# Nanobody mutations against an RlpA-like protein

The target was an RlpA-like double-psi beta-barrel domain-containing protein from Agaricomycetes, possibly a single domain of it.

Target sequence: MYALNAFFLFFVSMLVSGYAAPIRGGTGEATYYATGLGACGGVSHNTDFIVAVSLPIFNGFPGAGKNSNKNPICGKKLTAHYQGKDVTVTVVDSCPGCAKNDIDLSPSAFEKLAPLGKGRLSGVKWTLG

Starting nanobody (the binder), numbered sequentially like the target: QVQLQESGGGLVQPGGSLRLSCAASGRISSIYSASWFRQAPGKEREFVAVADYYRNSTFYADSVQGRFTVSRDDAKNTVYLQMNSLKPEDTAVYYCAINFNGGGGGAPDYWGQGTQVTVSA

Modelled complex:
């Protein structure tokens, strides 16, 4: 009976639409910075594996409010890929000067992808999970 | 357009000191971050130091930690690299990079032309 199939498809579509949040990702440039007090409210050290994301990503993350320390993106893992290398880092900060898909890594995290003398890497793919 | 002018390089004896300057001109806002790199003949460019003035923090390469200091003069839009206790292995062309809008310290969209530092007896 077609009605049973219609109800099942509708119910499955609503469950899929009620979905886990889409995995956010992008392709952009990677840089590094001297770490310190971050937008998530903690102090990071240059040897930690951490990242600052752009303002569009940070402020646009579902549930972001006026208190940056309470942003749900804080503590999320981000994995960056560059020329067959990867590094997994924790989001602890925002980067006001970054383009939307650019990421700003701690120096130790950047070194997993390339020597610091490179300064800036193009074509870095990342996923936020 | 922003232009960066490096100066202060030269010949110095081991144990000596130099101060490099990187002056910015053009239509600029406050310096957001500054970094220094160096390149010796036949070697790849290597990181020396970065200062993030938004985060009020600094990071130095292990080879220069405790000997080199980055500072700035915002009124002159100039950054400095104070180099103390110089060693022959510090011989290189030194480059500055300055970021005037928010962003990472290793973002070299504005590079200086380089200034030669030679450390020899």
């Amino acid at each position: 009976m077609y009605a049973l199939n219609a109800f099942f498809l509708f119910f499955v579509s609503m469950l899929v639409s009620g979905y886990a949040a889409p995995i956010r990702g992008g392709t952009g440039e990677a840089t590094y910075y001297a770490t310190g007090l971050g937008a998530c409210g903690g102090v990071s050290h240059n040897t930690d594996f951490i990242v600052a994301v752009s303002l569009p990503i940070f402020n646009g993350f579902p549930g972001a409010g006026k208190n940056s320390n309470k942003n749900p993106i804080c503590g999320k893992k981000l994995t960056a890929h560059y020329q067959g290398k990867d590094v997994t880092v924790t989001v602890v900060d925002s980067c006001p000067g970054c383009a939307k898909n650019d990421i700003d890594l701690s120096p130790s995290a950047f070194e997993k992808l390339a020597p610091l003398g490179k300064g800036r890497l193009s074509g870095v793919k990342w996923t936020l999970g | 357009q922003v232009q960066l002018q490096e100066s202060g390089g030269g010949l110095v004896q081991p144990g000596g000191s130099l101060r490099l300057s990187c002056a910015a001109s053009g239509r600029i806002s406050s310096i957001y971050s500054a970094s220094w790199f160096r390149q010796a003949p036949g070697k790849e460019r290597e990181f020396v130091a970065v200062a993030d003035y938004y985060r009020n923090s600094t990071f130095y390469a292990d080879s220069v930690q405790g000997r080199f200091t980055v500072s700035r003069d915002d009124a002159k839009n100039t950054v400095y690299l104070q180099m103390n206790s110089l060693k022959p292995e510090d011989t290189a062309v030194y480059y500055c990079a300055i970021n005037f809008n928010g962003g990472g310290g290793g973002a070299p969209d504005y590079w200086g032309q380089g200034t030669q530092v030679t450390v020899s007896a």

All structures and binding outcomes here were computed, not measured.

## Mutant 1: D52->I, G104->Y, A107->E

Once D52->I, G104->Y and A107->E were made, the binder was predicted to grip far more loosely than the starting design. In the starting CDR3, G104 had made a backbone hydrogen bond to target D104, and A107 had rested on target T31. CDR2 residue D52 had only grazed the target. The mutant had no reliable placement, so no single mutation could be blamed.

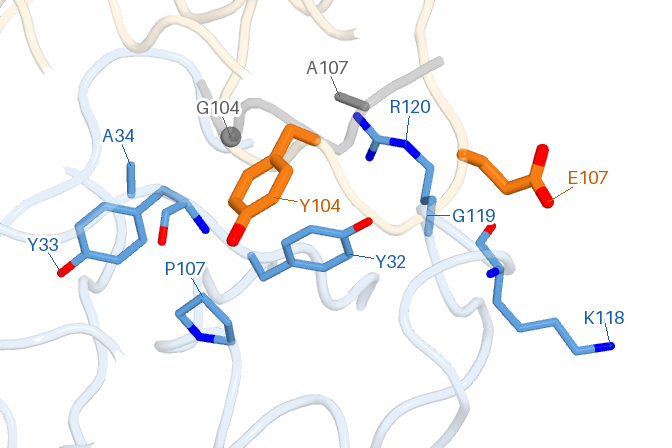
G104->Y and A107->E on the earlier pose near target Y32, Y33 and R120, with old side chains gray, new ones orange and target residues blue. The close-ups each come from a single predicted structure, whose polar contacts are dashed; some don't hold up in repeat predictions, and the text doesn't count them.

## Mutant 2: Y53->W, F59->M, G104->R

On this prediction, Y53->W, F59->M and G104->R made binding stronger, and the mutant became the running best. Binder R104 formed salt bridges with target E29 and D102 and lay against target C95, G97 and C98, though close to the positive target R120. Binder G105 took over the backbone bond to target D104.

In CDR2, M59 kept the old phenylalanine's contacts with target N46 and P107 but lost A34 and L116. Position 53 made no steady contact in either form. Arginine reaching acidic partners was a plausible source of the gain, but it was not isolated.

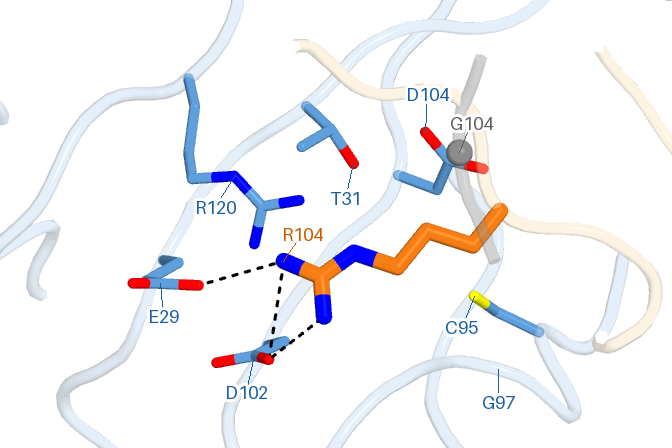
G104->R with target E29, T31, D102, D104 and R120.

## Mutant 3: G102->D

With G102->D on the binder, predicted affinity decreased relative to the running best. The glycine had shared a backbone hydrogen bond with target G97, whereas the aspartate only brushed target P96. The pose shifted, and binder R104 lost its salt bridge to target E29. This stretch of CDR3 seemed to accommodate a side chain poorly.

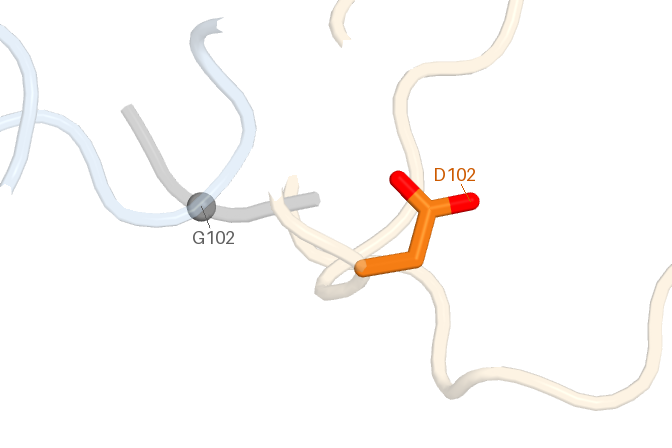
G102->D with the old binder laid onto the new pose, and no target residue close enough to draw.

## Mutant 4: D52->N, G106->A, A107->D

Carrying D52->N, G106->A and A107->D, the binder was expected to bind far less readily. Binder D52 and G106 had made only glancing contacts, while A107 had sat against target G119 with a backbone hydrogen bond to target R120. A carboxylate might have suited that close fit poorly, but no trustworthy pose emerged to test the idea.

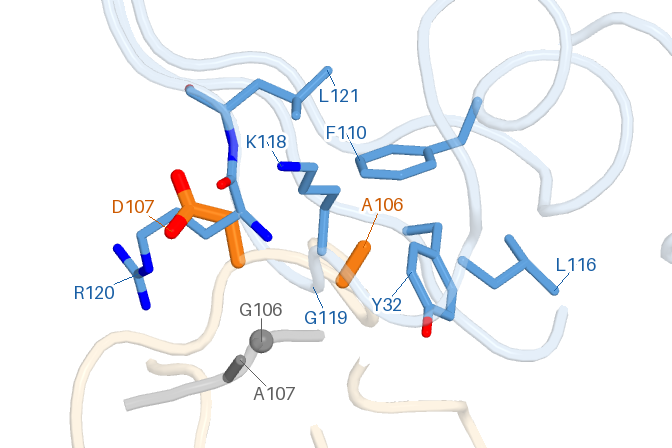
G106->A and A107->D on the earlier pose near target Y32, G119 and R120.

## Mutant 5: R55->G, S57->L, G102->Y

The model gave severely impaired binding for R55->G, S57->L and G102->Y, and could not place the binder with confidence. Binder R55 had formed a salt bridge with target D93, bonded to the backbone of S94 and leaned on Y33 and T35. Glycine could replace none of that side-chain chemistry. The other mutations added bulk where binder S57 and G102 had approached the target backbone.

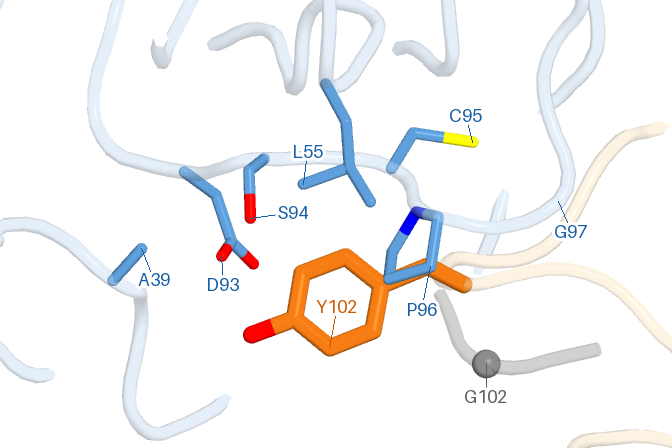
G102->Y on the earlier pose near target C95, P96 and G97.

## Mutant 6: D52->N, S57->F, G105->R

After D52->N, S57->F and G105->R, the predicted grip was much looser than that of the running best, with no dependable pose. Binder S57 had nestled against target A34 and bonded to the backbone of T35, and binder G105 had bonded to target D104. Crowding at either small residue was a possible cause, inseparable from the loss of charge at binder position 52.

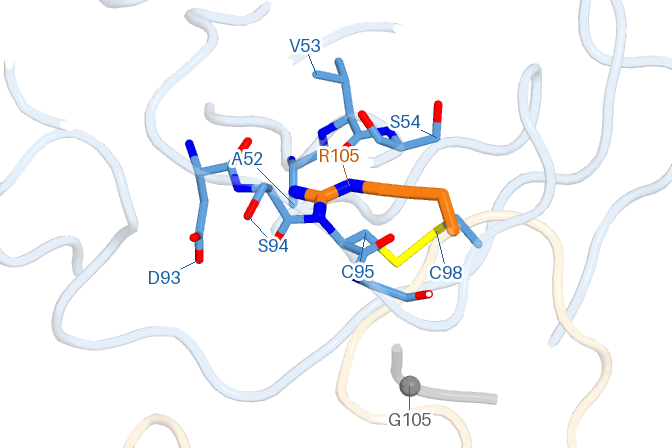
G105->R on the earlier pose near target A52, S94 and C95.

## Mutant 7: D52->V, G103->R, R104->T

By this prediction, D52->V, G103->R and R104->T made binding far weaker. Threonine was uncharged and too short to reproduce the salt bridges from binder R104 to target E29 and D102. An arginine one position earlier, where glycine had skimmed target C95, P96 and D104, did not compensate. The placement was too uncertain to reveal new contacts.

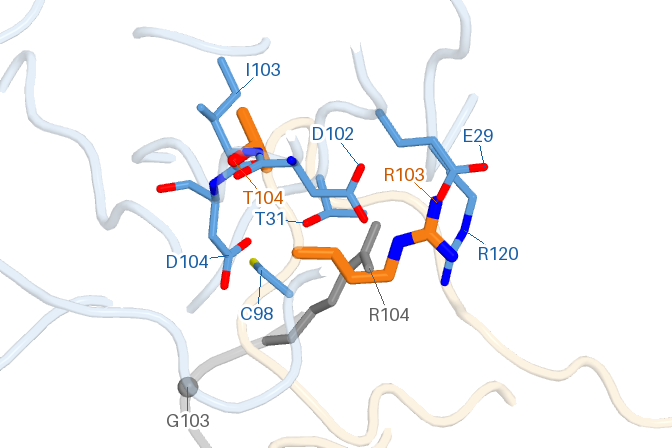
R104->T and G103->R on the earlier pose near target E29, D102 and D104.

## Mutant 8: R55->H, S57->Y, N101->T

For the variant with R55->H, S57->Y and N101->T, computed affinity fell far below the running best, and no credible pose was found. Histidine, shorter and mostly neutral, was probably a poor substitute in the salt bridge to target D93. Tyrosine put a large ring where serine had met target A34 and T35. Binder N101 had had little contact to lose.

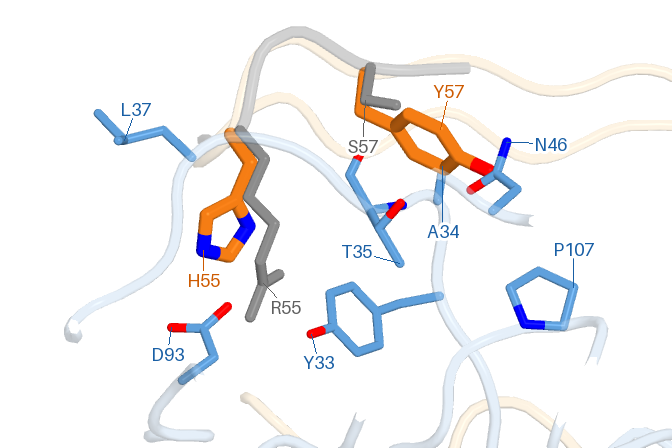
R55->H and S57->Y on the earlier pose near target Y33, A34, T35 and D93.

## Mutant 9: G106->A

With G106->A alone, the binder was predicted to bind more readily, and the mutation was carried forward. The glycine had only skirted target T31, Y32 and G119. Alanine lay against target Y32 and shared a backbone hydrogen bond with it, while binder A107 gained packing against target R120. The methyl group may have filled a small gap and steadied the flexible loop. In hindsight, this pointed to D52->N, A107->D or the combination as the trouble in mutant 4.

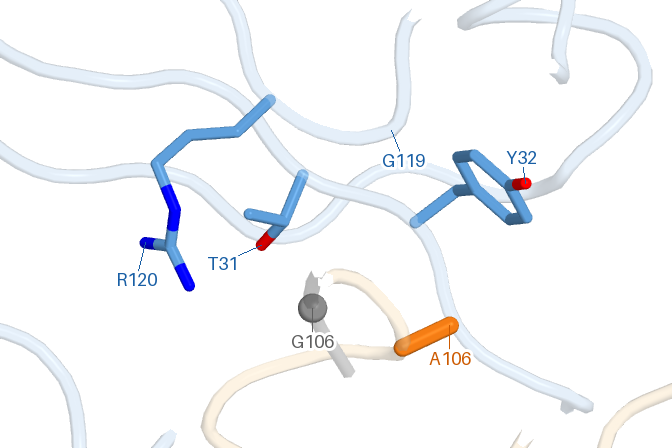
G106->A with target T31, Y32, G119 and R120.

## Mutant 10: R104->Y

Modelling R104->Y gave greatly impaired binding. The tyrosine found contacts with target Y33, C95 and D104, but the salt bridges to target E29 and D102 were gone. Binder D109 now sat near the like-charged target E29, and binder R55 lost its bond to target S94. This single mutation suggested that aromatic packing could not replace a long, positive side chain here.

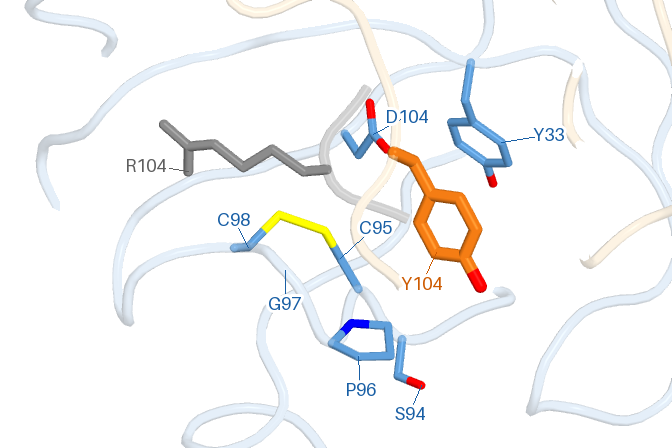
R104->Y with target Y33, C95, G97 and D104.

## Mutant 11: M59->F, R104->Y, A107->D

Once M59->F, R104->Y and A107->D were in place, the modelled grip was far looser than that of the running best. Binder F59 regained target A34 and L116, but Y104 and D107 hardly engaged the target, and binder D109 lost its salt bridge with target R120. The aspartate at 107 formed no salt bridge in its place. Since R104->Y alone had been costly, the result said little about phenylalanine versus methionine.

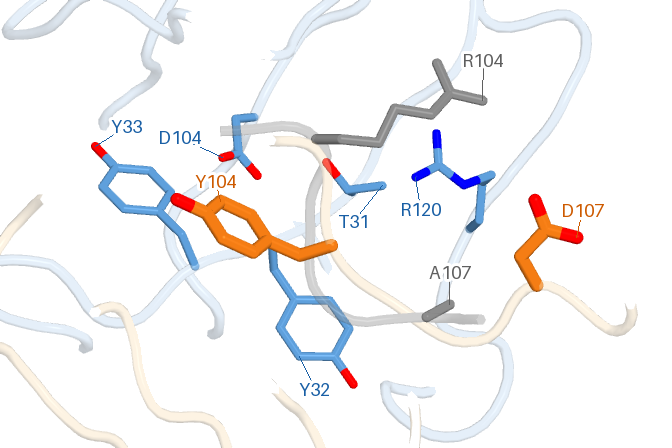
R104->Y and A107->D near target T31, D104 and R120, with the old binder laid onto the new pose.

## Mutant 12: S57->W, A107->D, P108->E

The prediction for S57->W, A107->D and P108->E was much weaker binding, without a settled pose. Tryptophan added bulk beside target A34 and T35. Acidic residues at binder positions 107 and 108 might have seemed good partners for target R120, but they replaced a closely fitting alanine and a loop-stiffening proline. The individual effects remained unresolved.

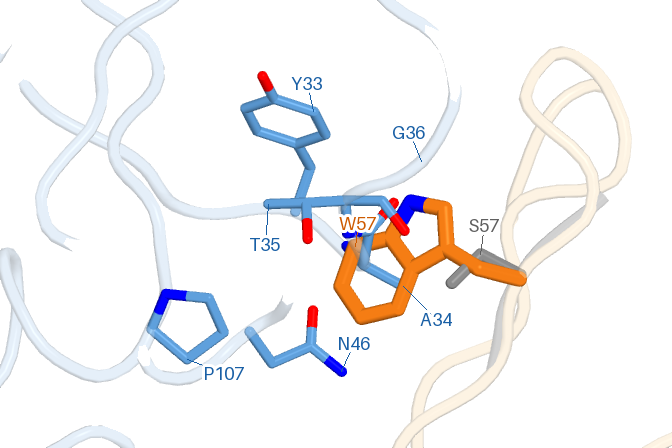
S57->W on the earlier pose near target A34, T35 and N46.

## Mutant 13: S57->A, N99->G, N101->S

With S57->A, N99->G and N101->S on the binder, predicted affinity increased, and all were kept in the running best. Binder A57 stayed against target A34 but gave up the hydrogen bond to T35, so small size seemed to matter more than the hydroxyl. In CDR3, position 99 still made no steady contact and position 101 still only grazed target G97. Binder R55 gained a salt bridge with target D104. That may have helped, but the contacts did not show which mutation was responsible.

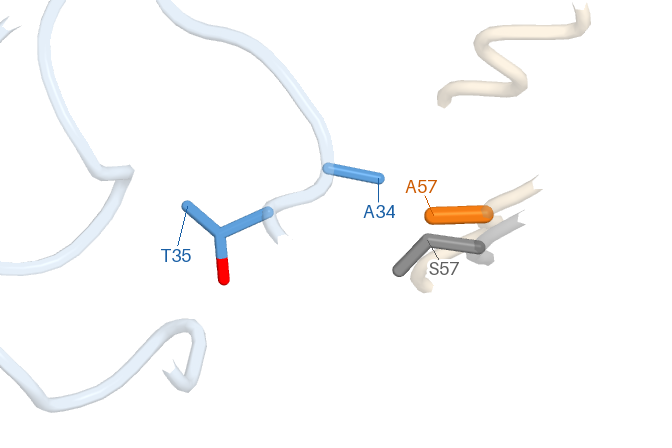
S57->A with target A34 and T35.

## Mutant 14: M59->H, S101->Y, G103->N

Bearing M59->H, S101->Y and G103->N, the binder was expected to bind much less readily. Binder H59 added a hydrogen bond to target N46, and Y101 reached target P96. However, N103 made little contact, and the backbone bonds from binder G102 to target G97 and from binder G105 to target D104 disappeared. The new contacts apparently did not pay for unseating CDR3.

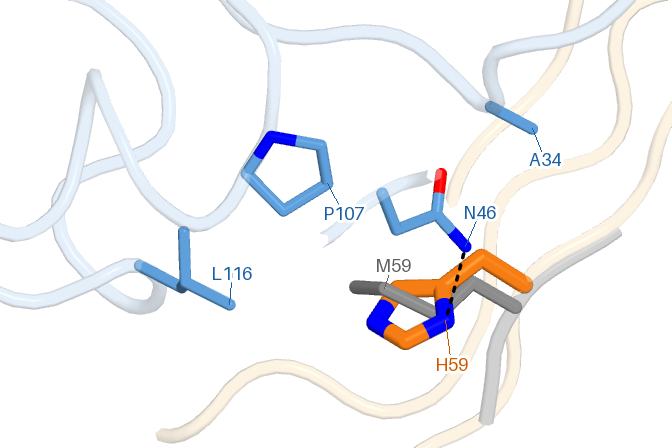
M59->H with target A34, N46, P107 and L116.

## Mutant 15: G103->H, R104->F, A107->D

The computed result for G103->H, R104->F and A107->D was sharply impaired binding. None of the new residues did more than brush the target. The arginine's salt bridges and its hydrogen bond to target T31 were lost, as were the backbone bonds from binder G102 and G105 and the salt bridge from binder D109 to target R120. This fitted a need for charge at binder position 104 and small neighbors.

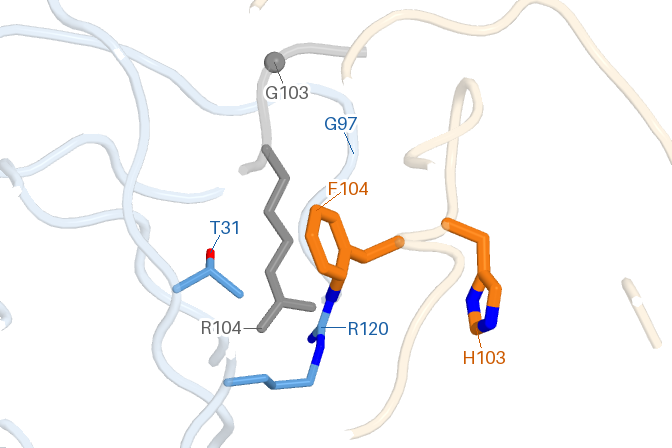
R104->F and G103->H near target T31, G97 and R120, with the old binder laid onto the new pose.

## Mutant 16: G102->F

After G102->F, the binder was predicted to hold the target more loosely than the running best did. Phenylalanine kept the backbone bond to target G97 and added packing against target P96, so the contacts did not explain the loss. With aspartate also disfavored, the position may have depended on glycine's backbone freedom.

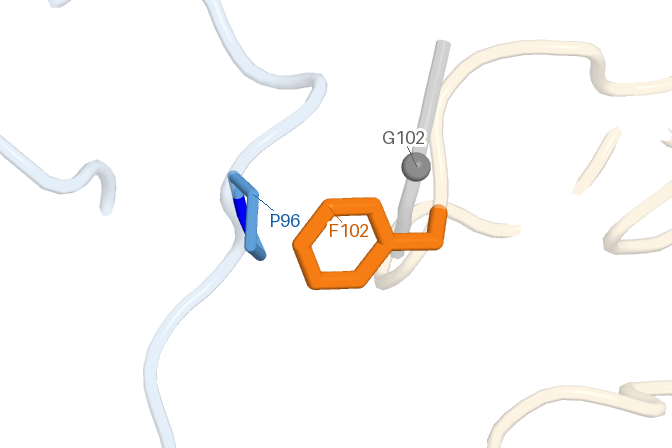
G102->F with target P96.

## The final design

Mutant 13 was the best overall, with a confidently modelled interface and far better predicted binding than the start. It carried Y53->W, S57->A, F59->M, N99->G, N101->S, G104->R and G106->A.

Final sequence: QVQLQESGGGLVQPGGSLRLSCAASGRISSIYSASWFRQAPGKEREFVAVADWYRNATMYADSVQGRFTVSRDDAKNTVYLQMNSLKPEDTAVYYCAIGFSGGRGAAPDYWGQGTQVTVSA

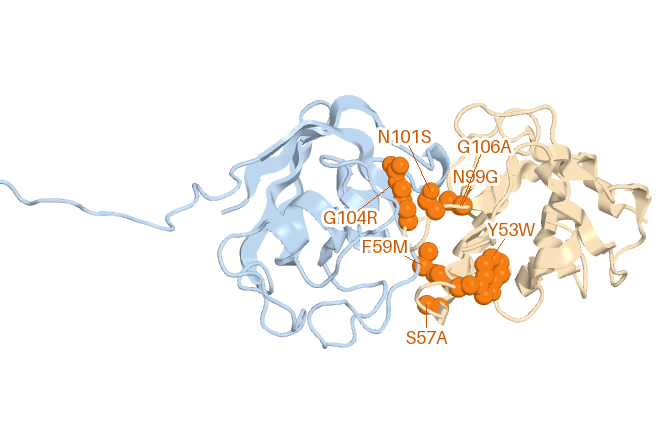
The whole final complex, target pale blue and binder pale orange, with side chains that differ from the start as orange spheres.

## What the predictions favored

The predictions favored long, positive side chains facing the target's acidic residues: binder R104 for target E29 and D102, and binder R55 for target D93 and D104. The evidence was most direct at 104, as R55 was only replaced alongside other mutations. Binder D109 supplied the opposite charge for target R120.

Around R104, they favored a CDR3 of small residues. Binder G102 and G105 made backbone bonds to target G97 and D104, and binder A107 fitted against target G119 and R120. Alanine improved on glycine at binder position 106, although its contact with target Y32 was not a steady feature of the final model.

Packing completed the interface. In CDR2, Y54 met target P96, the small A57 met target A34, and M59 met target N46 and P107. Framework F37 covered target G117 and G119, and framework F47 covered target Y32 and L116. Y54, F37, F47 and D109 were never varied.

The clearest binder changes to avoid were replacing R104 with an aromatic residue and giving G102 a side chain. Bulk at 57, 103 or 105, an acid at 107 and any replacement of D52 also accompanied large predicted losses, but only in combination with other mutations.